The target is the bacterial phosphoribosylformylglycinamidine synthase subunit PurS.

Target sequence: MANYFVKIFITYRKGVLDPQGIAVEKAAHSLGFEKVKNVKVGKYITMNIEADSPEEVKREIEEMAKKFLVNPVIEEYTYEVEEVKR

Starting nanobody, numbered sequentially along the chain: EVQLVESGGGLVQPGGSLRLSCAASGRTFLIAGMAWYRQAPGKGRELVAGIYDDGSTDYADSVKGRFTISRDNAKNTLYLQMNSLRPEDTAVYYCAAEIRFRATPRGFREADMNYWGQGTLVTVSS

This is the structural model for those sequences.
Amino acid sequence: MANYFVKIFITYRKGVLDPQGIAVEKAAHSLGFEKVKNVKVGKYITMNIEADSPEEVKREIEEMAKKFLVNPVIEEYTYEVEEVKR
Amino acid sequence: EVQLVESGGGLVQPGGSLRLSCAASGRTFLIAGMAWYRQAPGKGRELVAGIYDDGSTDYADSVKGRFTISRDNAKNTLYLQMNSLRPEDTAVYYCAAEIRFRATPRGFREADMNYWGQGTLVTVSS
């Protein structure tokens, strides 16, 4: 049994409108940052998971994404796993 | 941290074969995918082939049918079997590793690679 630190990155799928990204881009232009484009805003979630292996951690993350963390119609996700040192 | 060390480069005649190896060490459980890139003199670095942790692969069109990527998980070693070599395959070949696990693969983008080897030179010449 080990502790794992997990970083989950959730963004809109290609082709899905990103209202926060659009709003940030417009604000940037109005404040003089004229070369800013393609602003995207996503969710960054971190957590600790106790598990017997990294493979178990992968399975649990993917199940949580399917069940509640990620709307699969409009979002996609990636994640990173690291073992927590004691 | 992850360290990557390539080997197997050398001089080979057109039509010949060569096998590249990349030994991974350190915290290799972090690795979500591995790939081979190459850079010819005066050119940008380009993807040759990649392999995900589930064993699925991706190849550049220019090497399909001639090159085979594989991985030995027990040895933490990535391989590139290169057959039917051509002079245009001459380049420094780099091993690269990514730590980001992806639910929907989008290929092996150079900017997403977290660890790089030092490269091994392959020269295809008469």
């Amino acid at each position: 049994m080990a502790n794992y630190f997990v970083k989950i990155f959730i963004t809109y799928r290609k082709g899905v409108l990103d209202p926060q990204g659009i709003a940030v881009e417009k604000a940037a232009h109005s404040l003089g940052f004229e070369k800013v484009k393609n602003v995207k805003v996503g969710k960054y979630i971190t957590m600790n998971i106790e598990a017997d292996s990294p493979e178990e951690v992968k399975r649990e993350i993917e199940e949580m994404a399917k069940k509640f963390l990620v709307n699969p119609v409009i979002e996609e996700y990636t994640y990173e796993v690291e073992e927590v040192k004691r | 941290e992850v360290q990557l060390v390539e080997s197997g480069g050398g001089l080979v005649q057109p039509g010949g074969s060569l096998r590249l190896s990349c030994a991974a060490s350190g915290r290799t459980f972090l690795i979500a995918g591995m790939a081979w890139y190459r850079q010819a003199p005066g050119k940008g670095r380009e993807l040759v082939a990649g392999i995900y942790d589930d064993g699925s692969t991706d190849y550049a069109d220019s090497v399909k049918g001639r090159f085979t990527i594989s991985r030995d998980n027990a040895k933490n070693t990535l391989y590139l079997q290169m057959n039917s070599l051509r002079p245009e395959d001459t380049a420094v070949y780099y091993c690269a590793a990514e730590i980001r696990f992806r639910a929907t693969p989008r290929g092996f983008r150079e900017a997403d690679m977290n660890y790089w080897g030092q490269g091994t030179l392959v020269t295809v010449s008469s």

All structures and binding outcomes here are computed predictions, with no experimental measurements behind them.

## Design 1

The binder's phenylalanine 29 changes to lysine and phenylalanine 101 to alanine. Phe29 rests against target Pro54, while Phe101 lies against target Lys58 and Tyr79 and pairs with the Tyr79 backbone. These edits are predicted to weaken binding relative to the start.

No reliable pose emerges. Lost aromatic packing is a plausible cause, though either edit could be responsible.

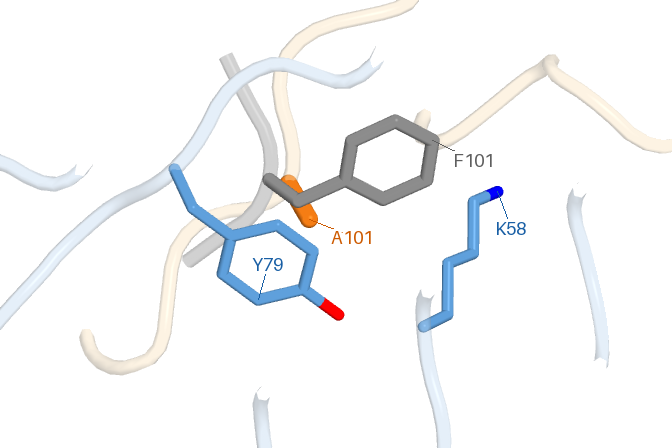
Phenylalanine 101 to alanine, with the old side chain gray, the new one orange, and target Lys58 and Tyr79 blue. Throughout, dashed lines are the polar contacts of just the one model drawn; the text goes by what most predictions agree on, which may be fewer bonds.

## Design 2

Again from the start, aspartate 53 changes to glutamate, isoleucine 99 to alanine and alanine 103 to phenylalanine. Asp53 forms a salt bridge with target Lys58, Ile99 contacts target Glu80, and Ala103 pairs backbones with target Tyr77. The variant is predicted to bind far worse.

It cannot be placed with confidence. A bulky ring at 103 may keep the backbones apart, but the other edits could also contribute.

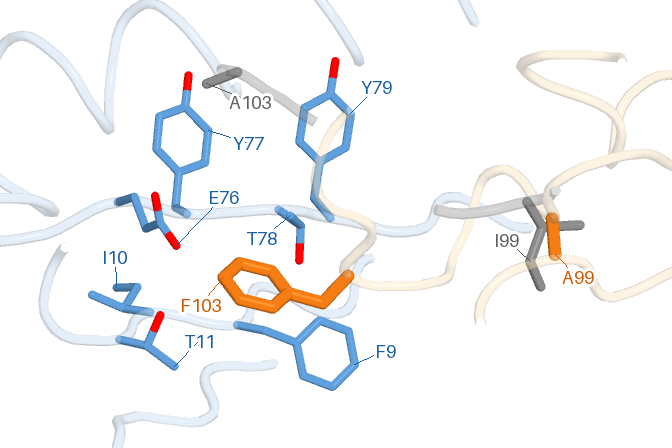
Alanine 103 to phenylalanine and isoleucine 99 to alanine, overlaid on the earlier pose near target Glu76 through Tyr79.

## Design 3

Leucine 30 changes to isoleucine, isoleucine 99 to threonine and arginine 102 to serine. The original residues touch target Glu82, Glu80 and Thr78, respectively. Given these edits, the variant is expected to bind far better than the start, and it becomes the best design so far.

The pose shifts. Ile30 meets target Pro54 and Val81 and pairs with the Val81 backbone, Thr99 hydrogen-bonds to target Glu80, and Ser102 grazes target Tyr77 and Thr78. Binder Phe29 leaves target Pro54 for Glu82, while binder Thr28 gains contact with Glu82 and a backbone hydrogen bond to Glu83. Fuller pairing along the target strand probably explains the gain, which cannot be assigned to one edit.

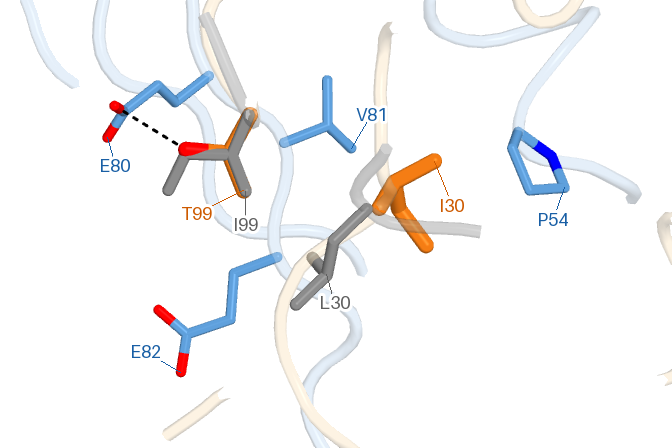
Leucine 30 to isoleucine and isoleucine 99 to threonine, with target Pro54, Glu80, Val81 and Glu82.

## Design 4

Threonine 28 changes to isoleucine, phenylalanine 101 to glycine and serine 102 to alanine. Thr28 engages target Glu82 and Glu83, Phe101 covers target Lys58, Tyr79 and Val81, and Ser102 makes only glancing contact. The predicted hold on the target is much looser.

No dependable pose results. Glycine removes the ring and makes the backbone more flexible, which may undermine pairing with target Tyr79.

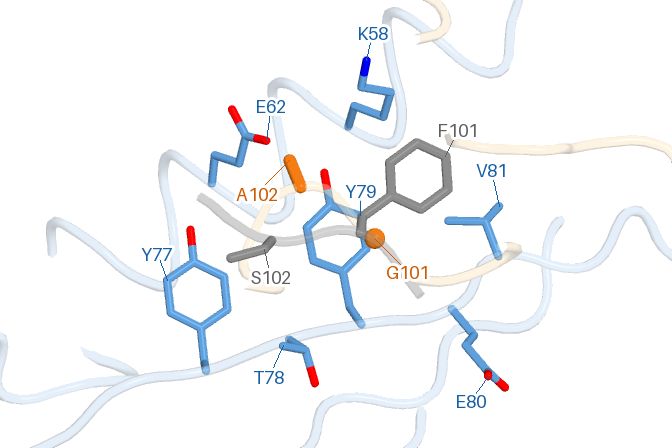
Phenylalanine 101 to glycine and serine 102 to alanine, overlaid on the earlier pose near target Lys58, Thr78 and Tyr79.

## Design 5

Alanine 103 changes to serine and threonine 104 to isoleucine. Ala103 sits against target Tyr77, whereas Thr104 has no consistent partner. The pair strengthens predicted binding and is carried forward.

Ser103 pairs backbones with target Tyr77 and also hydrogen-bonds to that backbone through its hydroxyl. Ile104 reaches target Arg13 and Glu76, although Phe101 loses touch with target Val81. The added bonding and packing probably secure this part of the binder's CDR3 loop.

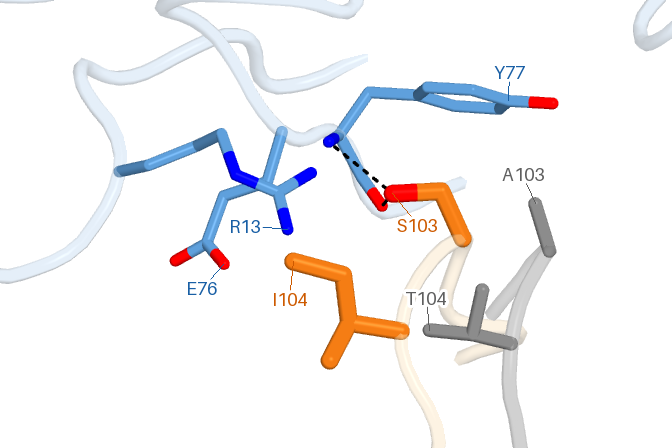
Alanine 103 to serine and threonine 104 to isoleucine, with target Arg13, Glu76 and Tyr77.

## Design 6

Threonine 99 changes to arginine, arginine 100 to tyrosine and phenylalanine 101 to valine. Thr99 now only brushes target Tyr79 and Glu80, and Phe101 covers target Lys58 and Tyr79. Arg100 lies across target Phe9 and Thr78 through Glu80, with a hydrogen bond to Thr78 and a salt bridge to Glu80. The variant is modelled as binding far worse than the best design so far.

Its placement is uncertain. Tyrosine cannot replace arginine's charge, nor valine the ring's surface, and either loss could matter.

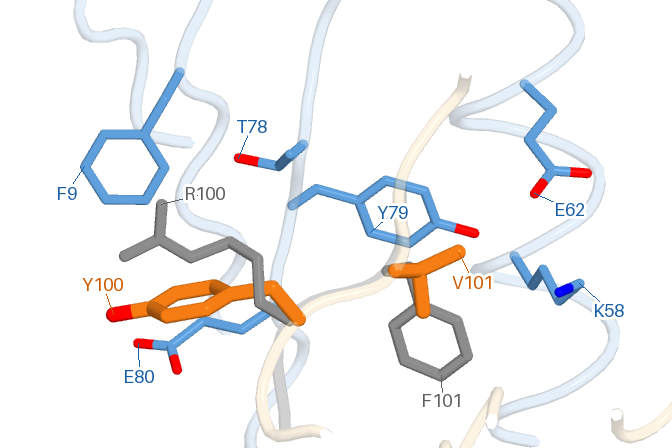
Arginine 100 to tyrosine and phenylalanine 101 to valine, with target Phe9, Lys58 and Thr78 through Glu80.

## Design 7

Arginine 27 changes to serine, isoleucine 30 to aspartate and serine 103 to threonine. Arg27 has no stable contact, Ile30 rests on target Pro54 and Val81, and Ser103 bonds to target Tyr77. Binding is expected to fall far short of the best design so far.

There is no trustworthy pose to inspect. A charge against nonpolar Pro54 and Val81 is probably costly, and threonine's extra methyl might crowd the target backbone.

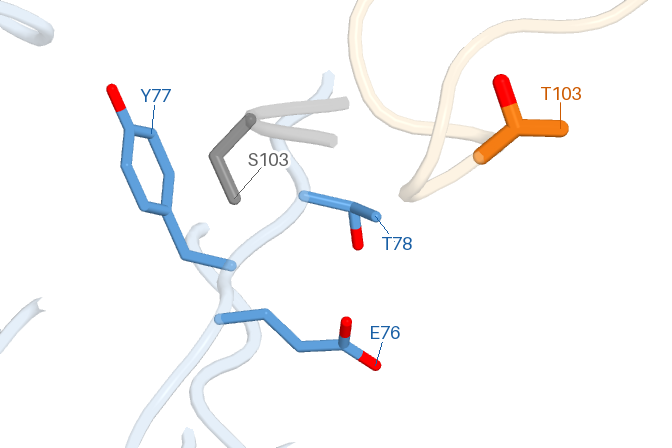
Serine 103 to threonine, overlaid on the earlier pose near target Glu76, Tyr77 and Thr78.

## Design 8

Isoleucine 30 changes to valine, threonine 99 to tryptophan and serine 103 to phenylalanine. Ile30 contacts target Pro54 and Val81, Thr99 skims target Tyr79 and Glu80, and Ser103 bonds to target Tyr77. The computed effect is a much looser hold.

No convincing complex emerges. The large rings may obstruct the approach to the strand, consistent with design 2, which also has Phe103.

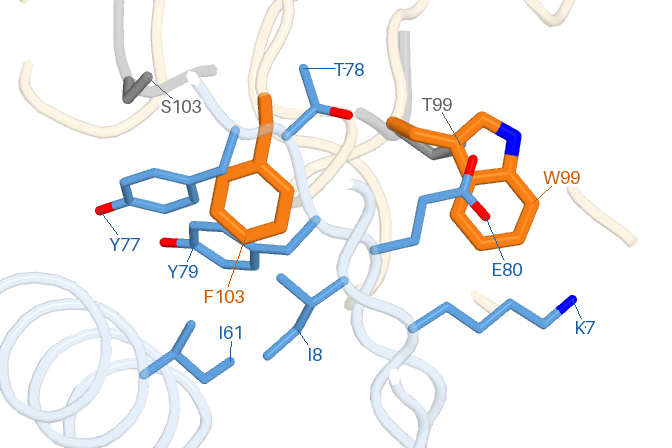
Threonine 99 to tryptophan and serine 103 to phenylalanine, overlaid on the earlier pose near target Tyr77 through Glu80.

## Design 9

Aspartate 53 changes to isoleucine, threonine 99 to arginine and phenylalanine 101 to methionine. Asp53 and Phe101 both engage target Lys58, by charge and packing respectively, while Thr99 grazes the strand. Together the edits greatly weaken predicted binding.

Arg99 gains a salt bridge to target Glu80, and Met101 keeps the ring's partners. Ile53, however, loses the bridge to target Lys58 and scarcely reaches Glu55. That loss, or poorer packing by flexible methionine, may outweigh the new charge pair.

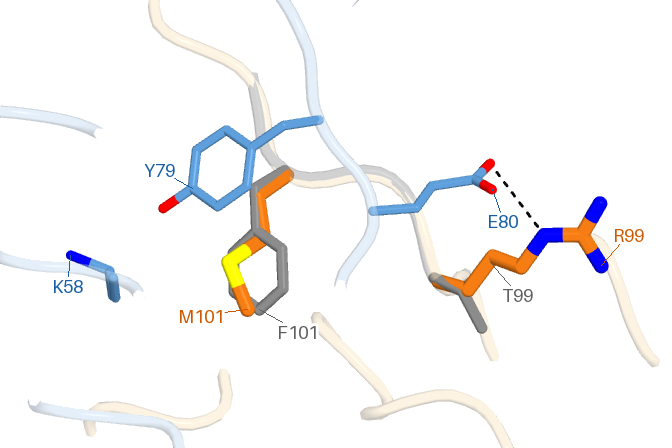
Phenylalanine 101 to methionine and threonine 99 to arginine, with target Lys58, Tyr79 and Glu80.

## Design 10

Arginine 100 changes to histidine and phenylalanine 101 to methionine. Between them, the original residues cover target Phe9, Lys58 and Thr78 through Glu80. This variant is predicted to bind much worse.

Met101 again keeps its partners. His100 hydrogen-bonds to target Glu80 but loses the salt bridge and the reach to Phe9, Thr78 and Tyr79. Histidine is probably too short and too weakly charged, though methionine may share the cost. A new salt bridge from binder Arg27 to target Glu82 does not compensate.

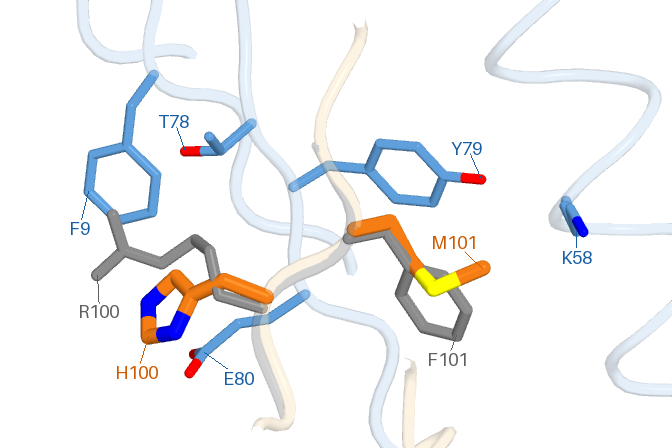
Arginine 100 to histidine and phenylalanine 101 to methionine, with target Phe9, Lys58 and Thr78 through Glu80.

## Design 11

Phenylalanine 29 changes to tyrosine and arginine 100 to tyrosine. Phe29 leans on target Glu82, and Arg100 spans the strand and bridges to target Glu80. The variant is expected to trail the best design so far in binding by a wide margin.

Its pose is unresolved. As in designs 6 and 10, losing arginine's charge and reach is a likely contributor.

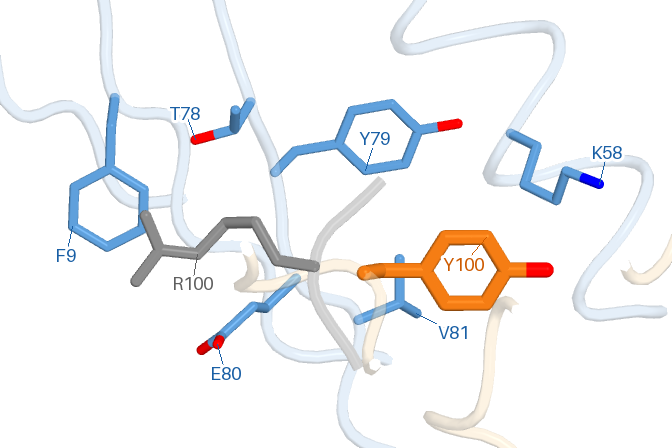
Arginine 100 to tyrosine, overlaid on the earlier pose near target Phe9, Thr78 and Glu80.

## Design 12

Phenylalanine 29 changes to valine and isoleucine 104 to threonine. Phe29 touches target Glu82, and Ile104 touches target Arg13 and Glu76. The predicted hold is about as tight as before, and the edits are not kept.

Val29 still meets target Glu82, to which binder Thr28 gains a hydrogen bond, while Thr104 only brushes its partners. Both positions seem tolerant. This hints that Ser103 matters more in design 5, although the present edits could offset each other.

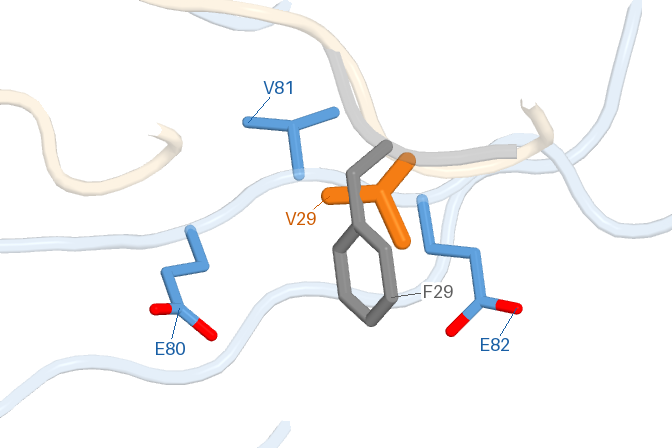
Phenylalanine 29 to valine, with target Glu80, Val81 and Glu82.

## Design 13

Phenylalanine 101 changes to aspartate and arginine 106 to tyrosine. Phe101 lies on target Lys58 and Tyr79, while Arg106 hardly reaches target Thr78. The edits are predicted to weaken binding sharply.

No reliable pose is found. Aspartate could in principle pair with the target's lysine, but this site appears to favor nonpolar packing.

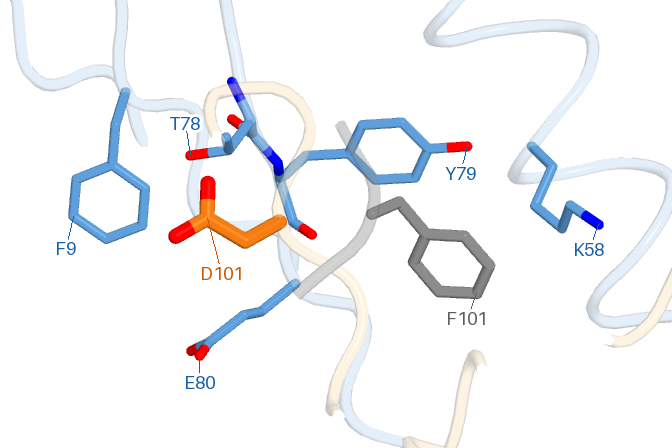
Phenylalanine 101 to aspartate, overlaid on the earlier pose near target Lys58 and Tyr79.

## Design 14

Phenylalanine 101 changes to leucine and arginine 106 to glycine, affecting the same contacts with target Lys58, Tyr79 and Thr78. The variant is computed to bind far worse.

Placement is again uncertain. Hydrophobicity alone may not replace a flat ring, though glycine at 106 could also loosen the loop.

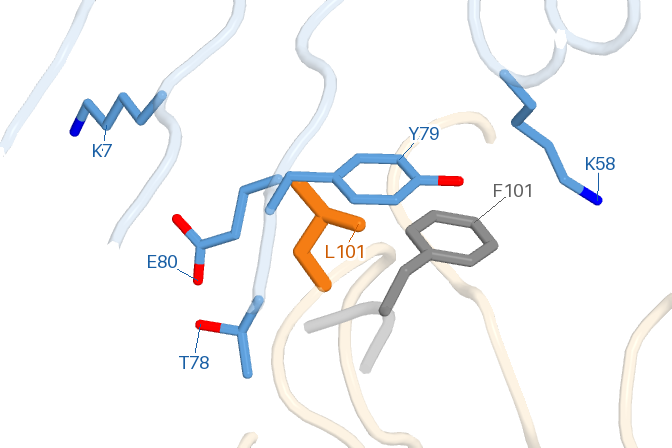
Phenylalanine 101 to leucine, overlaid on the earlier pose near target Lys58 and Tyr79.

## Design 15

Phenylalanine 29 changes to valine and isoleucine 30 to lysine. Phe29 contacts target Glu82, and Ile30 sits against target Pro54 and Val81. Expected binding falls far below that of the best design so far.

No credible pose emerges. Since Val29 is tolerated in design 12, Lys30 is the likelier cause. Like aspartate in design 7, it brings charge to a nonpolar patch.

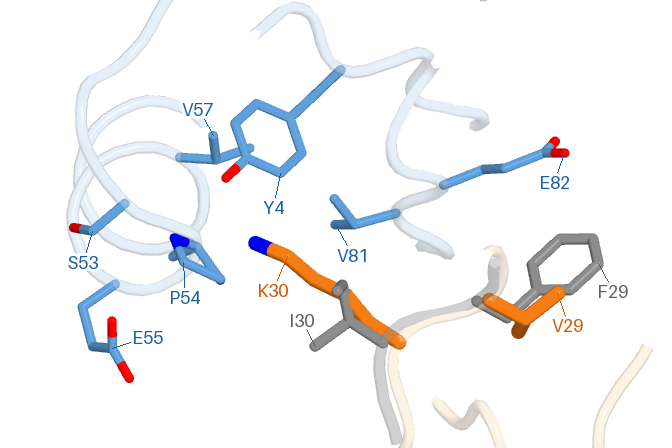
Isoleucine 30 to lysine and phenylalanine 29 to valine, overlaid on the earlier pose near target Pro54, Val81 and Glu82.

## Design 16

Isoleucine 30 changes to valine and threonine 99 to isoleucine. Ile30 rests on target Pro54 and Val81, and Thr99 lightly touches target Tyr79 and Glu80. The predicted hold is tighter, and both edits are kept.

Val30 preserves the packing and backbone pairing, while Ile99 settles against target Glu80. Fuller contact at 99 may explain the gain, but the edits are not separated. Valine's acceptance here also points toward the aromatic edits as the problem in design 8.

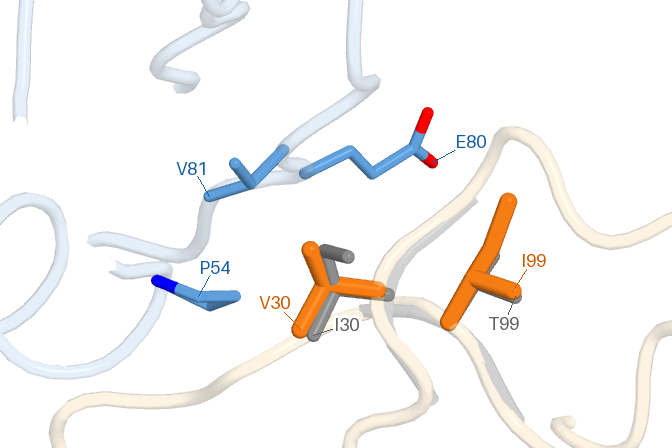
Isoleucine 30 to valine and threonine 99 to isoleucine, with target Pro54, Glu80 and Val81.

## What the predictions favor

Design 16 is the best overall, with a confidently modelled interface and far better predicted binding than the start. Its net edits are leucine 30 to valine, arginine 102 to serine, alanine 103 to serine and threonine 104 to isoleucine.

Final sequence: EVQLVESGGGLVQPGGSLRLSCAASGRTFVIAGMAWYRQAPGKGRELVAGIYDDGSTDYADSVKGRFTISRDNAKNTLYLQMNSLRPEDTAVYYCAAEIRFSSIPRGFREADMNYWGQGTLVTVSS

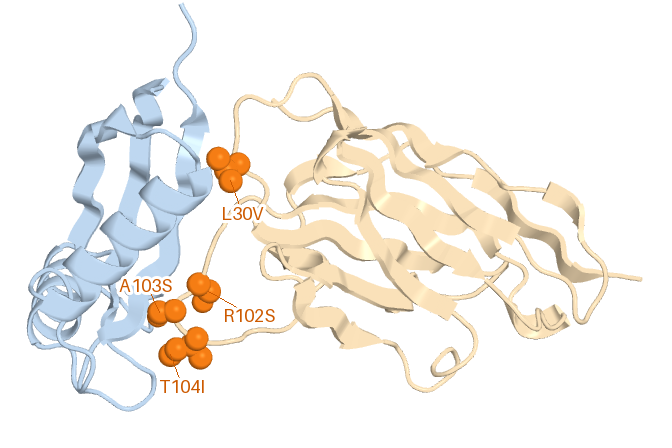
The final complex, with the target pale blue, the binder pale orange and side chains that differ from the start as orange spheres.

The predictions favor a binder that follows the target strand from Glu76 to Glu83, pairing backbones through binder positions 28, 30, 101 and 103. They favor a compact, branched hydrophobic residue at 30 against target Pro54 and Val81, arginine at 100 for target Thr78 and Glu80, phenylalanine at 101 over target Lys58 and Tyr79, and serine at 103 beside target Tyr77. Binder Asp53 supplies a charge partner for target Lys58. Isoleucine suits binder position 99 and serine 102, while 29 and 104 appear more forgiving.

The choices to avoid are charge at 30, bulky rings at 99 or 103, and replacement of Asp53, Arg100 or Phe101. Because every design combines edits, these preferences are inferred from patterns across the series.